User: The target is the purine-binding chemotaxis protein CheW from Inhella.

Target sequence: MFSSAVPETDTLPDDPRRVLTFSLAGADYALDLRWVREIRTPETPTPLPGQPPAVLGVTNLRGDMVPLLCLRTQLQQAAPTQGSGAVVVVQLPRGLLGLLVDAVQDVRELDAGDLRPPPFPQGRAAHLLGLYQTGRQPLQLLDPMALASDAALH

Starting binder: GLRPTVRKISFDDRDIYRFDFERDDGTTARALVFVRKDGVSGMSVKSGDFQKLEYFDAPLTQEEIEARVRAALAQ

Here is the predicted structure of the unmutated complex.
């Protein structure tokens, strides 16, 4: 069953986007709530040989082997400050992916018309869908499909 | 006591709650709770610099969620 079951046409152009916000290296990021399946405490993953550095390994989520992606490493951010954090579990067409972030913050509704494109296309920002100006710093909307692809997850 | 503002966002396979609590000192605490119909829940509670993340292998009612949020904030 392919993704054409997602009824994007049933949303108006101005439908609010509902997002989960989280922090990573002092910056604010967002994911569309439609991707977000659950949040979990971090657990030490089982490492796999030959994986890219951002892929920390796999964890067992009720019998499913779920890859854990360190977003600090994937986004070339400063080194993690400590081992605490949160795992945002996203549901992608090919399966579950755990995203290790610093802290989960909020769920918000944002107007689709308030999304600004990235100021310039960048290789390092290929997973960035756009920016919302909602507070003291921009909220960076991420595409988890692009994050998974950049991390060479298959 | 505390009277939370509760907002619920529902999907086919899960509910997501946002609780906003006003504390006696005028500060606000927030809880985000993911409740899956398959029996798991995750909760993140934040107030100022305090943050606690908990995971439960049980579906929770809204009343149970509120009780756990209040308990976490009392620490």
């Amino acid at each position: 069953m392919f993704s054409s079951a997602v009824p994007e046409t049933d949303t108006l152009p101005d439908d609010p986007r509902r997002v989960l916000t989280f922090s990573l290296a002092g910056a604010d990021y967002a994911l569309d709530l439609r991707w977000v399946r659950e949040i979990r405490t971090p657990e030490t993953p089982t490492p796999l040989p030959g994986q890219p550095p951002a892929v920390l390994g796999v964890t067992n989520l009720r019998g499913d082997m779920v890859p854990l992606l360190c977003l600090r490493t994937q986004l070339q951010q400063a080194a993690p400050t400590q081992g605490s954090g949160a795992v945002v579990v996203v549901q992608l067409p090919r399966g579950l992916l755990g995203l290790l972030v610093d802290a989960v913050q909020d769920v918000r509704e944002l107007d689709a018309g308030d999304l600004r494109p990235p100021p310039f296309p960048q290789g390092r920002a290929a997973h960035l869908l756009g920016l919302y100006q909602t507070g003291r710093q921009p909220l960076q909307l991420l595409d988890p499909m692009a994050l998974a692809s950049d991390a060479a997850l298959h | 006591g505390l009277r939370p503002t509760v907002r619920k966002i529902s999907f086919d396979d899960r509910d997501i709650y946002r609780f906003d609590f006003e504390r006696d000192d005028g500060t606000t605490a927030r809880a985000l709770v993911f409740v899956r119909k398959d029996g798991v829940s995750g909760m993140s509670v934040k107030s100022g610099d305090f943050q606690k993340l908990e995971y439960f292998d049980a579906p929770l009612t809204q009343e149970e969620i509120e009780a756990r949020v209040r308990a976490a904030l009392a620490q």

All structures and binding effects here are computed predictions, not experimental measurements.

In what direction, if any, would V40L in the binder move binding?

Reply: Downward, by prediction. Binder V40, on strand 4, rests against target R62, as does leucine, but binder R36 stops packing against target E38. The larger side chain may disturb its neighbour. The starting design remains the incumbent.

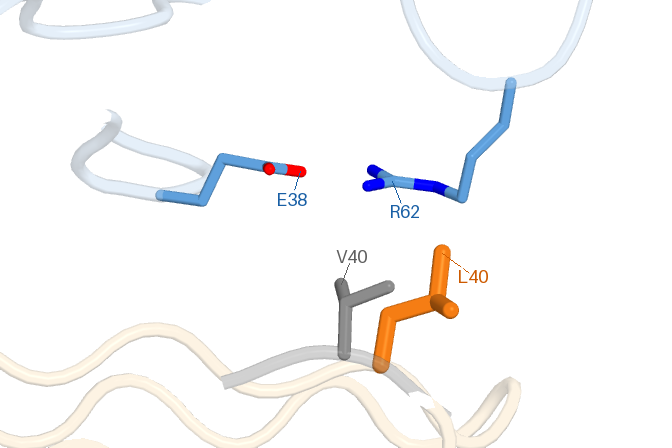
V40L beside target E38 and R62, with the old side chain gray, the new one orange and target residues blue. Throughout, dashed lines are the polar contacts of just the one model drawn; the discussion ignores those that don't recur across predictions.

User: True or false: F11Y+R14F strengthens binding.

Reply: False; predicted binding gets far weaker. In the incumbent, F11 lies against target L33 and R34, while R14 hydrogen-bonds to the target backbone at L33, R34 and V36. The variant cannot be placed reliably. Phenylalanine cannot supply those hydrogen bonds, a plausible cause, though neither change is tested alone.

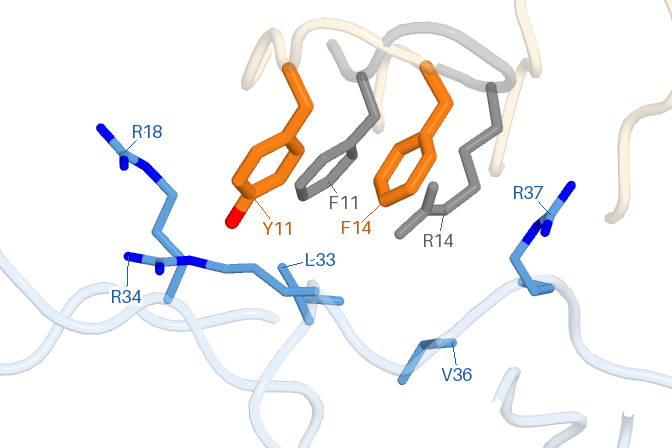
F11Y+R14F with target R18, L33, R34, V36 and R37.

User: Does R7A+F11M enhance binding?

Reply: No, modelled binding is about the same, so the incumbent stays. Binder position 7 has no stable target contact either way, and M11 covers target L33 and R34 as F11 does, suggesting that a ring is not essential there. Binder Y55 loses its hydrogen bond to target R40.

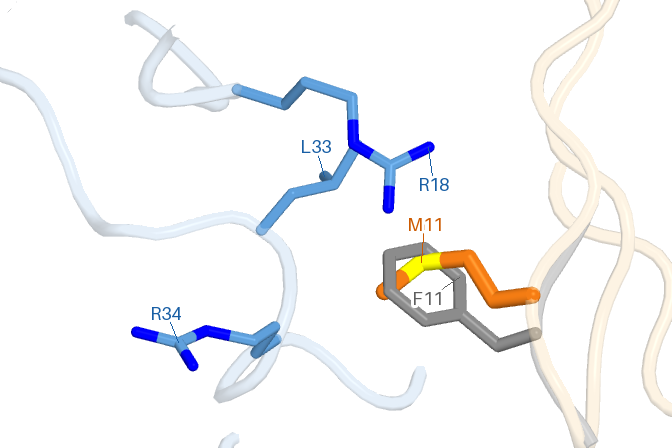
F11M with target R18, L33 and R34.

User: Should I expect F11N+R36D to leave binding intact, or change it?

Reply: Expect a change much for the worse, with no dependable bound structure. Asparagine puts a small polar group where binder F11 meets target L33 and R34. Aspartate puts a negative charge where binder R36 forms a salt bridge with target E38. Either could be responsible.

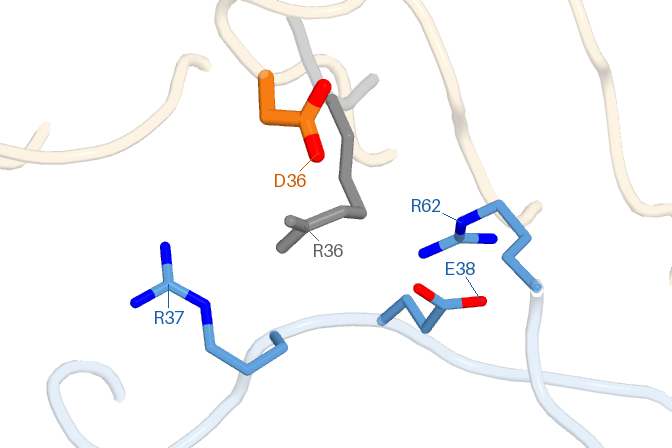
R36D with target R37, E38 and R62.

User: Which way, if any, would G42S move binding?

Reply: Upward, in the prediction. Binder G42, on strand 4, only grazes target I39, whereas serine hydrogen-bonds to its backbone. That bond apparently outweighs the packing lost by binder R14, R30 and R36 against target R37, D106 and E38, respectively. G42S joins the incumbent.

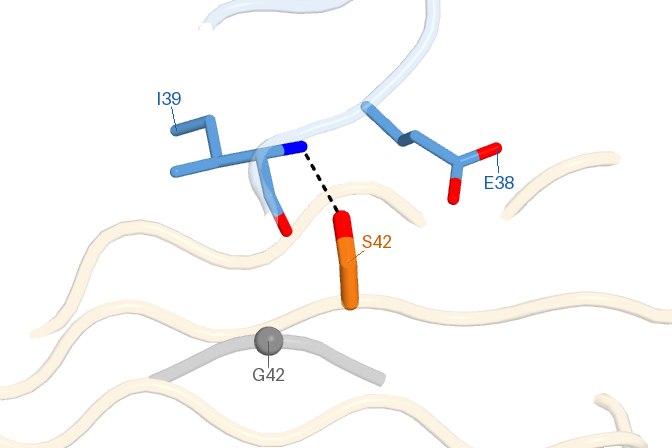
G42S with target E38 and I39.

User: True or false: R18Q+L53P strengthens binding.

Reply: False; computed binding weakens. Binder R18 forms a salt bridge with target D106; neutral glutamine merely rests against it and hydrogen-bonds to the target V107 backbone. On strand 5, P53 keeps the backbone hydrogen bond to target T41 but trades contact with A86 for R40. The lost charge or proline's poor fit in strands may be the cost.

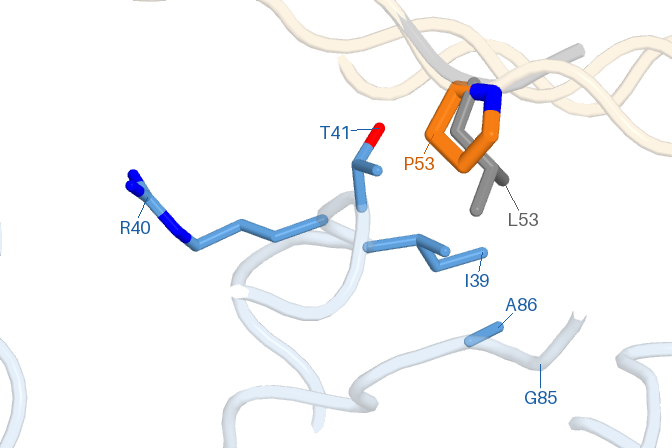
L53P with target I39, R40, T41, G85 and A86.

User: Does Y17D enhance binding?

Reply: No, it reduces predicted binding. Neither residue at this strand 2 position touches the target consistently, and binder Q51 even gains a hydrogen bond to the target V104 backbone. The contacts do not explain the decline.

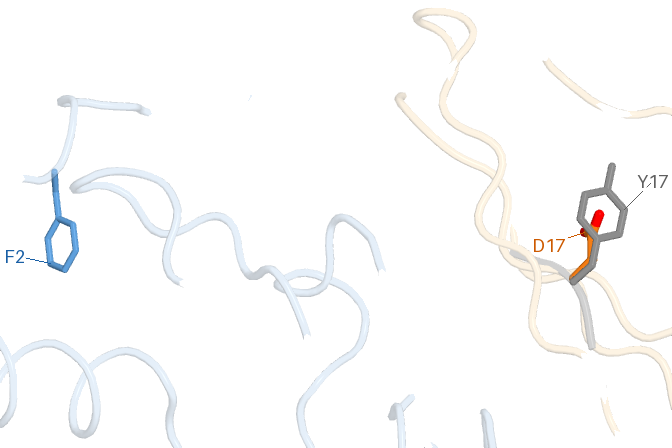
Y17D with target F2.

User: Should I expect I9K+Y17W to leave binding intact, or change it?

Reply: Expect it to worsen greatly. Binder I9, on strand 1, nestles against target R18, L33 and V107, and the variant has no trustworthy placement. Lysine would bring positive charge to a largely nonpolar patch beside an arginine, probably a poor match, although Y17W may contribute.

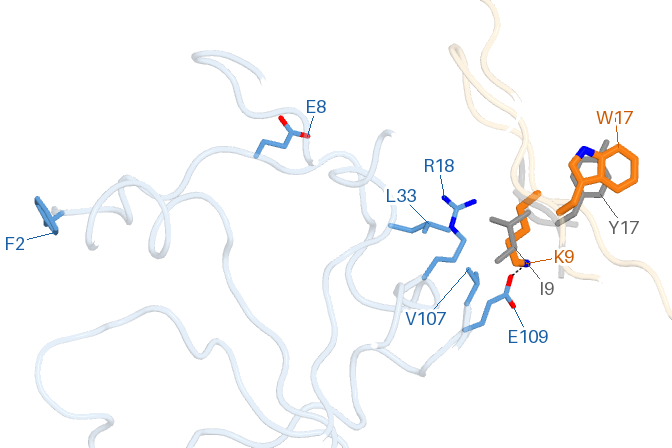
I9K+Y17W with target F2, E8, R18, L33, V107 and E109.

User: In what direction, if any, would V40H+Y55Q move binding?

Reply: Upward, as modelled. Binder H40 keeps valine's packing against target R62 and adds a hydrogen bond to it. Q55 lies against target R40 as tyrosine does, and also bonds to the target I39 backbone. Binder Q51 gains contacts with target A103 and V104, and binder L53 with target I39. The added hydrogen bonding may explain the gain, but the credit belongs to the pair. Both enter the incumbent.

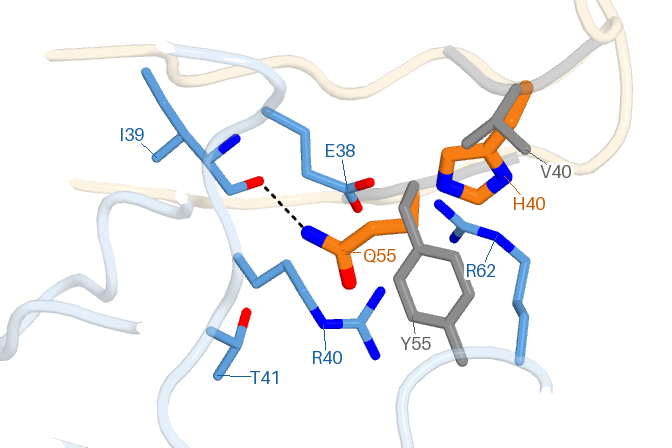
V40H+Y55Q with target E38, I39, R40, T41 and R62.

User: True or false: I9T+R30F strengthens binding.

Reply: False; predicted binding falls sharply. The smaller T9 still touches target R18 and L33 but loses I9's reach to V107. On strand 3, F30 lies against target Q105 and D106 without R30's salt bridge to D106. Binder R18, Q51 and L53 also lose packing, so several losses may add up.

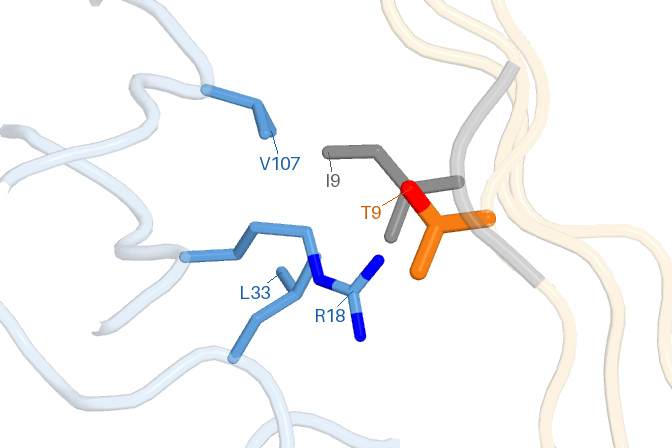
I9T with target R18, L33 and V107.

User: Does R18W+H40W enhance binding?

Reply: No, it lowers computed binding. Binder W18 touches target V107 and E109 but gives up arginine's salt bridge to D106 and hydrogen bond to the V107 backbone. W40 stays against target R62 without histidine's hydrogen bond. Bulk seems a poor substitute for these polar interactions.

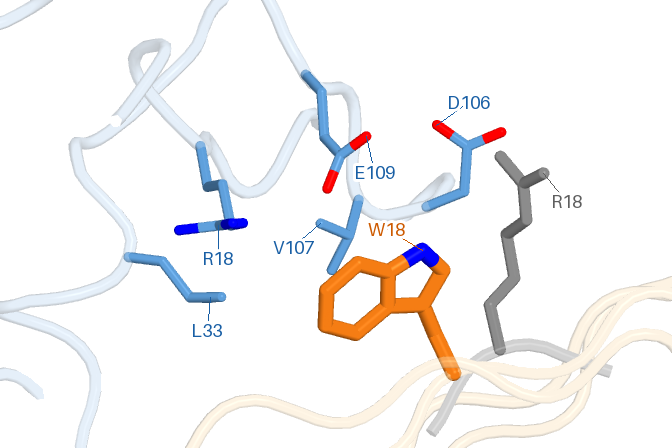
Binder R18W with target R18, L33, D106, V107 and E109.

User: Should I expect S10T to leave binding intact, or change it?

Reply: Expect it to stay essentially intact. Serine and threonine at this strand 1 position both only brush target R18, so the extra methyl group probably has little to engage. The change is not kept.

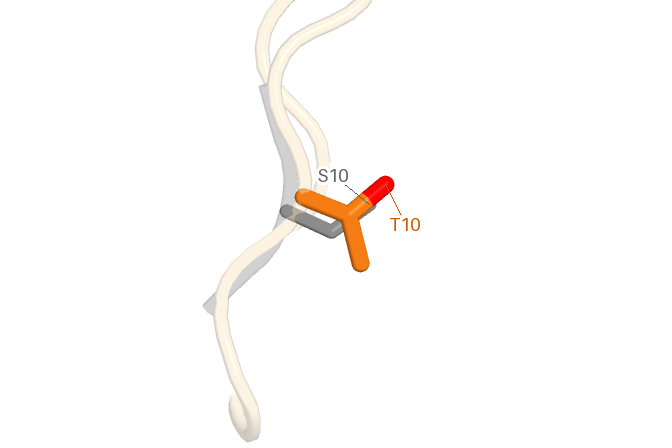
S10T, with no target residue near enough to draw.

User: Which way, if any, would R18S+R30H move binding?

Reply: Neither way; predicted binding stays about level, and the incumbent stands. Both binder arginines lose their salt bridges to target D106, but S18 and H30 hydrogen-bond to it instead, and H30 also bonds to the target Q105 backbone. Binder R7 now forms a salt bridge with target D106 and a hydrogen bond to the V107 backbone, which may compensate.

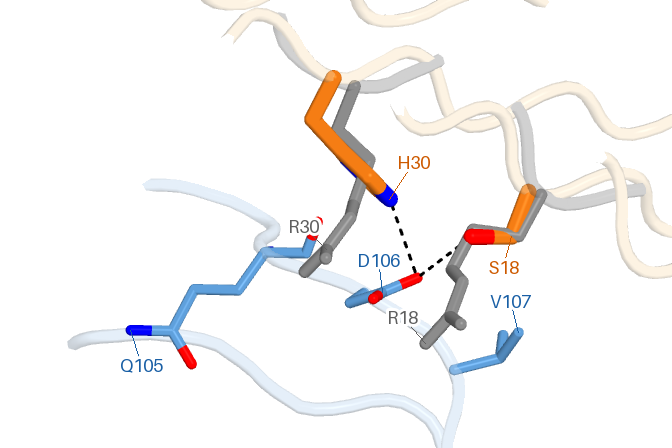
R18S+R30H with target Q105, D106 and V107.

User: True or false: R7I+F11W strengthens binding.

Reply: False; modelled binding gets weaker. Binder R7 only skims target E109, and I7 makes no lasting contact. F11 touches target R18, L33 and R34, while W11 retains only R34. Since R7A+F11M is tolerated, a poor fit for tryptophan seems the likelier cause, though it is not isolated.

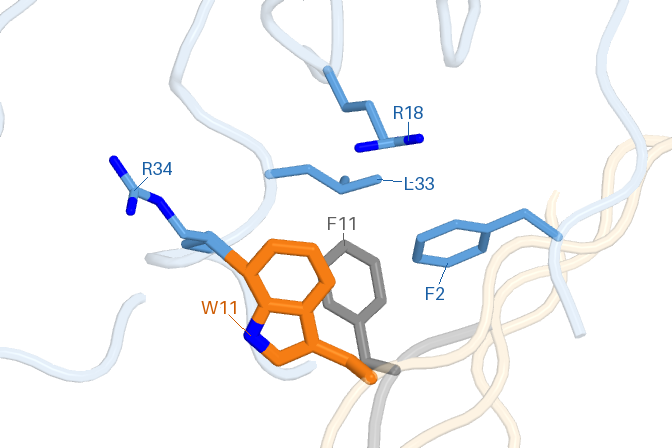
F11W with target F2, R18, L33 and R34.

User: Does D13E+R36F enhance binding?

Reply: No, it greatly reduces predicted binding. Binder D13, in a loop, forms a salt bridge with target R37, which the longer glutamate loses despite its identical charge. F36 lies against target R37 and E38 and removes a positive charge near R37 and R62, but binder R14 loses its hydrogen bond to the target R34 backbone. The lost polar contacts may outweigh any relief from repulsion.

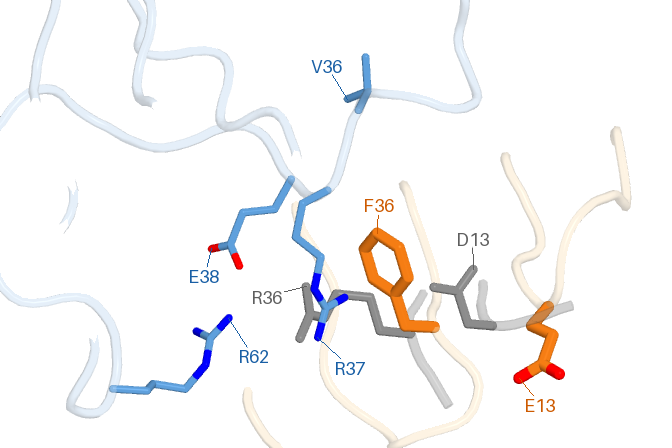
D13E+R36F with target V36, R37, E38 and R62.

User: Should I expect R18K+L53V to leave binding intact, or change it?

Reply: Expect a change for the better. Binder K18 keeps the salt bridge to target D106 and the hydrogen bond to the V107 backbone, without arginine's packing there. V53 retains target I39, R40 and T41 but releases A86. Binder F34, S44 and K46 gain contact with target R37, I39 and A103, respectively, while I9 and F34 lose some packing and Q55 its bond to target I39. Valine's preference for strands may help, but these mixed shifts identify no single cause. Both changes are kept.

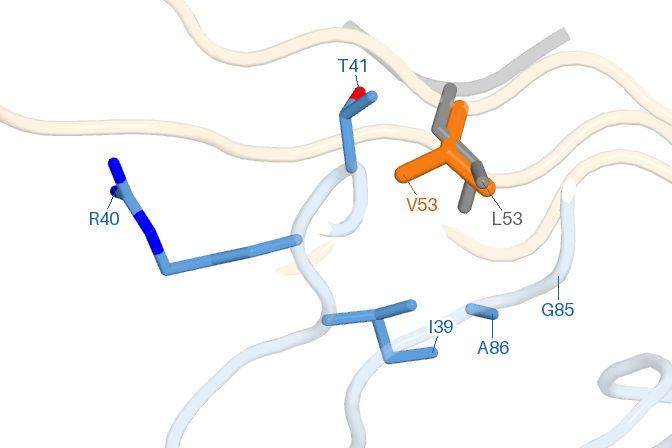
L53V with target I39, R40, T41, G85 and A86.

User: Which design is best overall, and what does this target want from a binder?

Reply: The best carries R18K+V40H+G42S+L53V+Y55Q. It is predicted to bind far better than the start, with a confidently modelled interface.

Final binder: GLRPTVRKISFDDRDIYKFDFERDDGTTARALVFVRKDGHSSMSVKSGDFQKVEQFDAPLTQEEIEARVRAALAQ

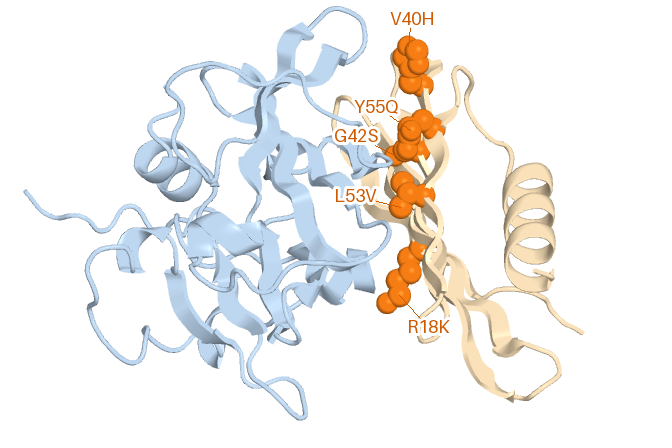
The final complex, with the target pale blue, the binder pale orange and side chains that differ from the start as orange spheres.

The predictions favor nonpolar binder residues at 9, 11 and 16 around target L33, with L32 against target V107 and F34 along target V36 to I39. Position 11 appears to accept phenylalanine or methionine.

They also favor hydrogen bonds to the target's backbone: from binder R14 to L33, R34 and V36, from Q51 to D102 and V104, and from S42 to I39. Serine at 42 is the only gain traced to a single change. Supported only as pairs are binder H40 with Q55, polar residues beside target R62 and R40, and K18 with V53, the latter a compact side chain against target I39 to T41.

The preferred charges are complementary: binder K18 and R30 at target D106, D13 at target R37, and R36 at target E38. Neutral hydrogen-bonding residues at 18 and 30 appear tolerable when binder R7 supplies the salt bridge.

The predictions argue against V40L and Y17D individually. With less certainty, because the changes come in pairs, they disfavor polar residues at 9, asparagine or tryptophan at 11, glutamate at 13, proline at 53, and phenylalanine or tryptophan in place of the polar side chains at 14, 18, 30, 36 and 40.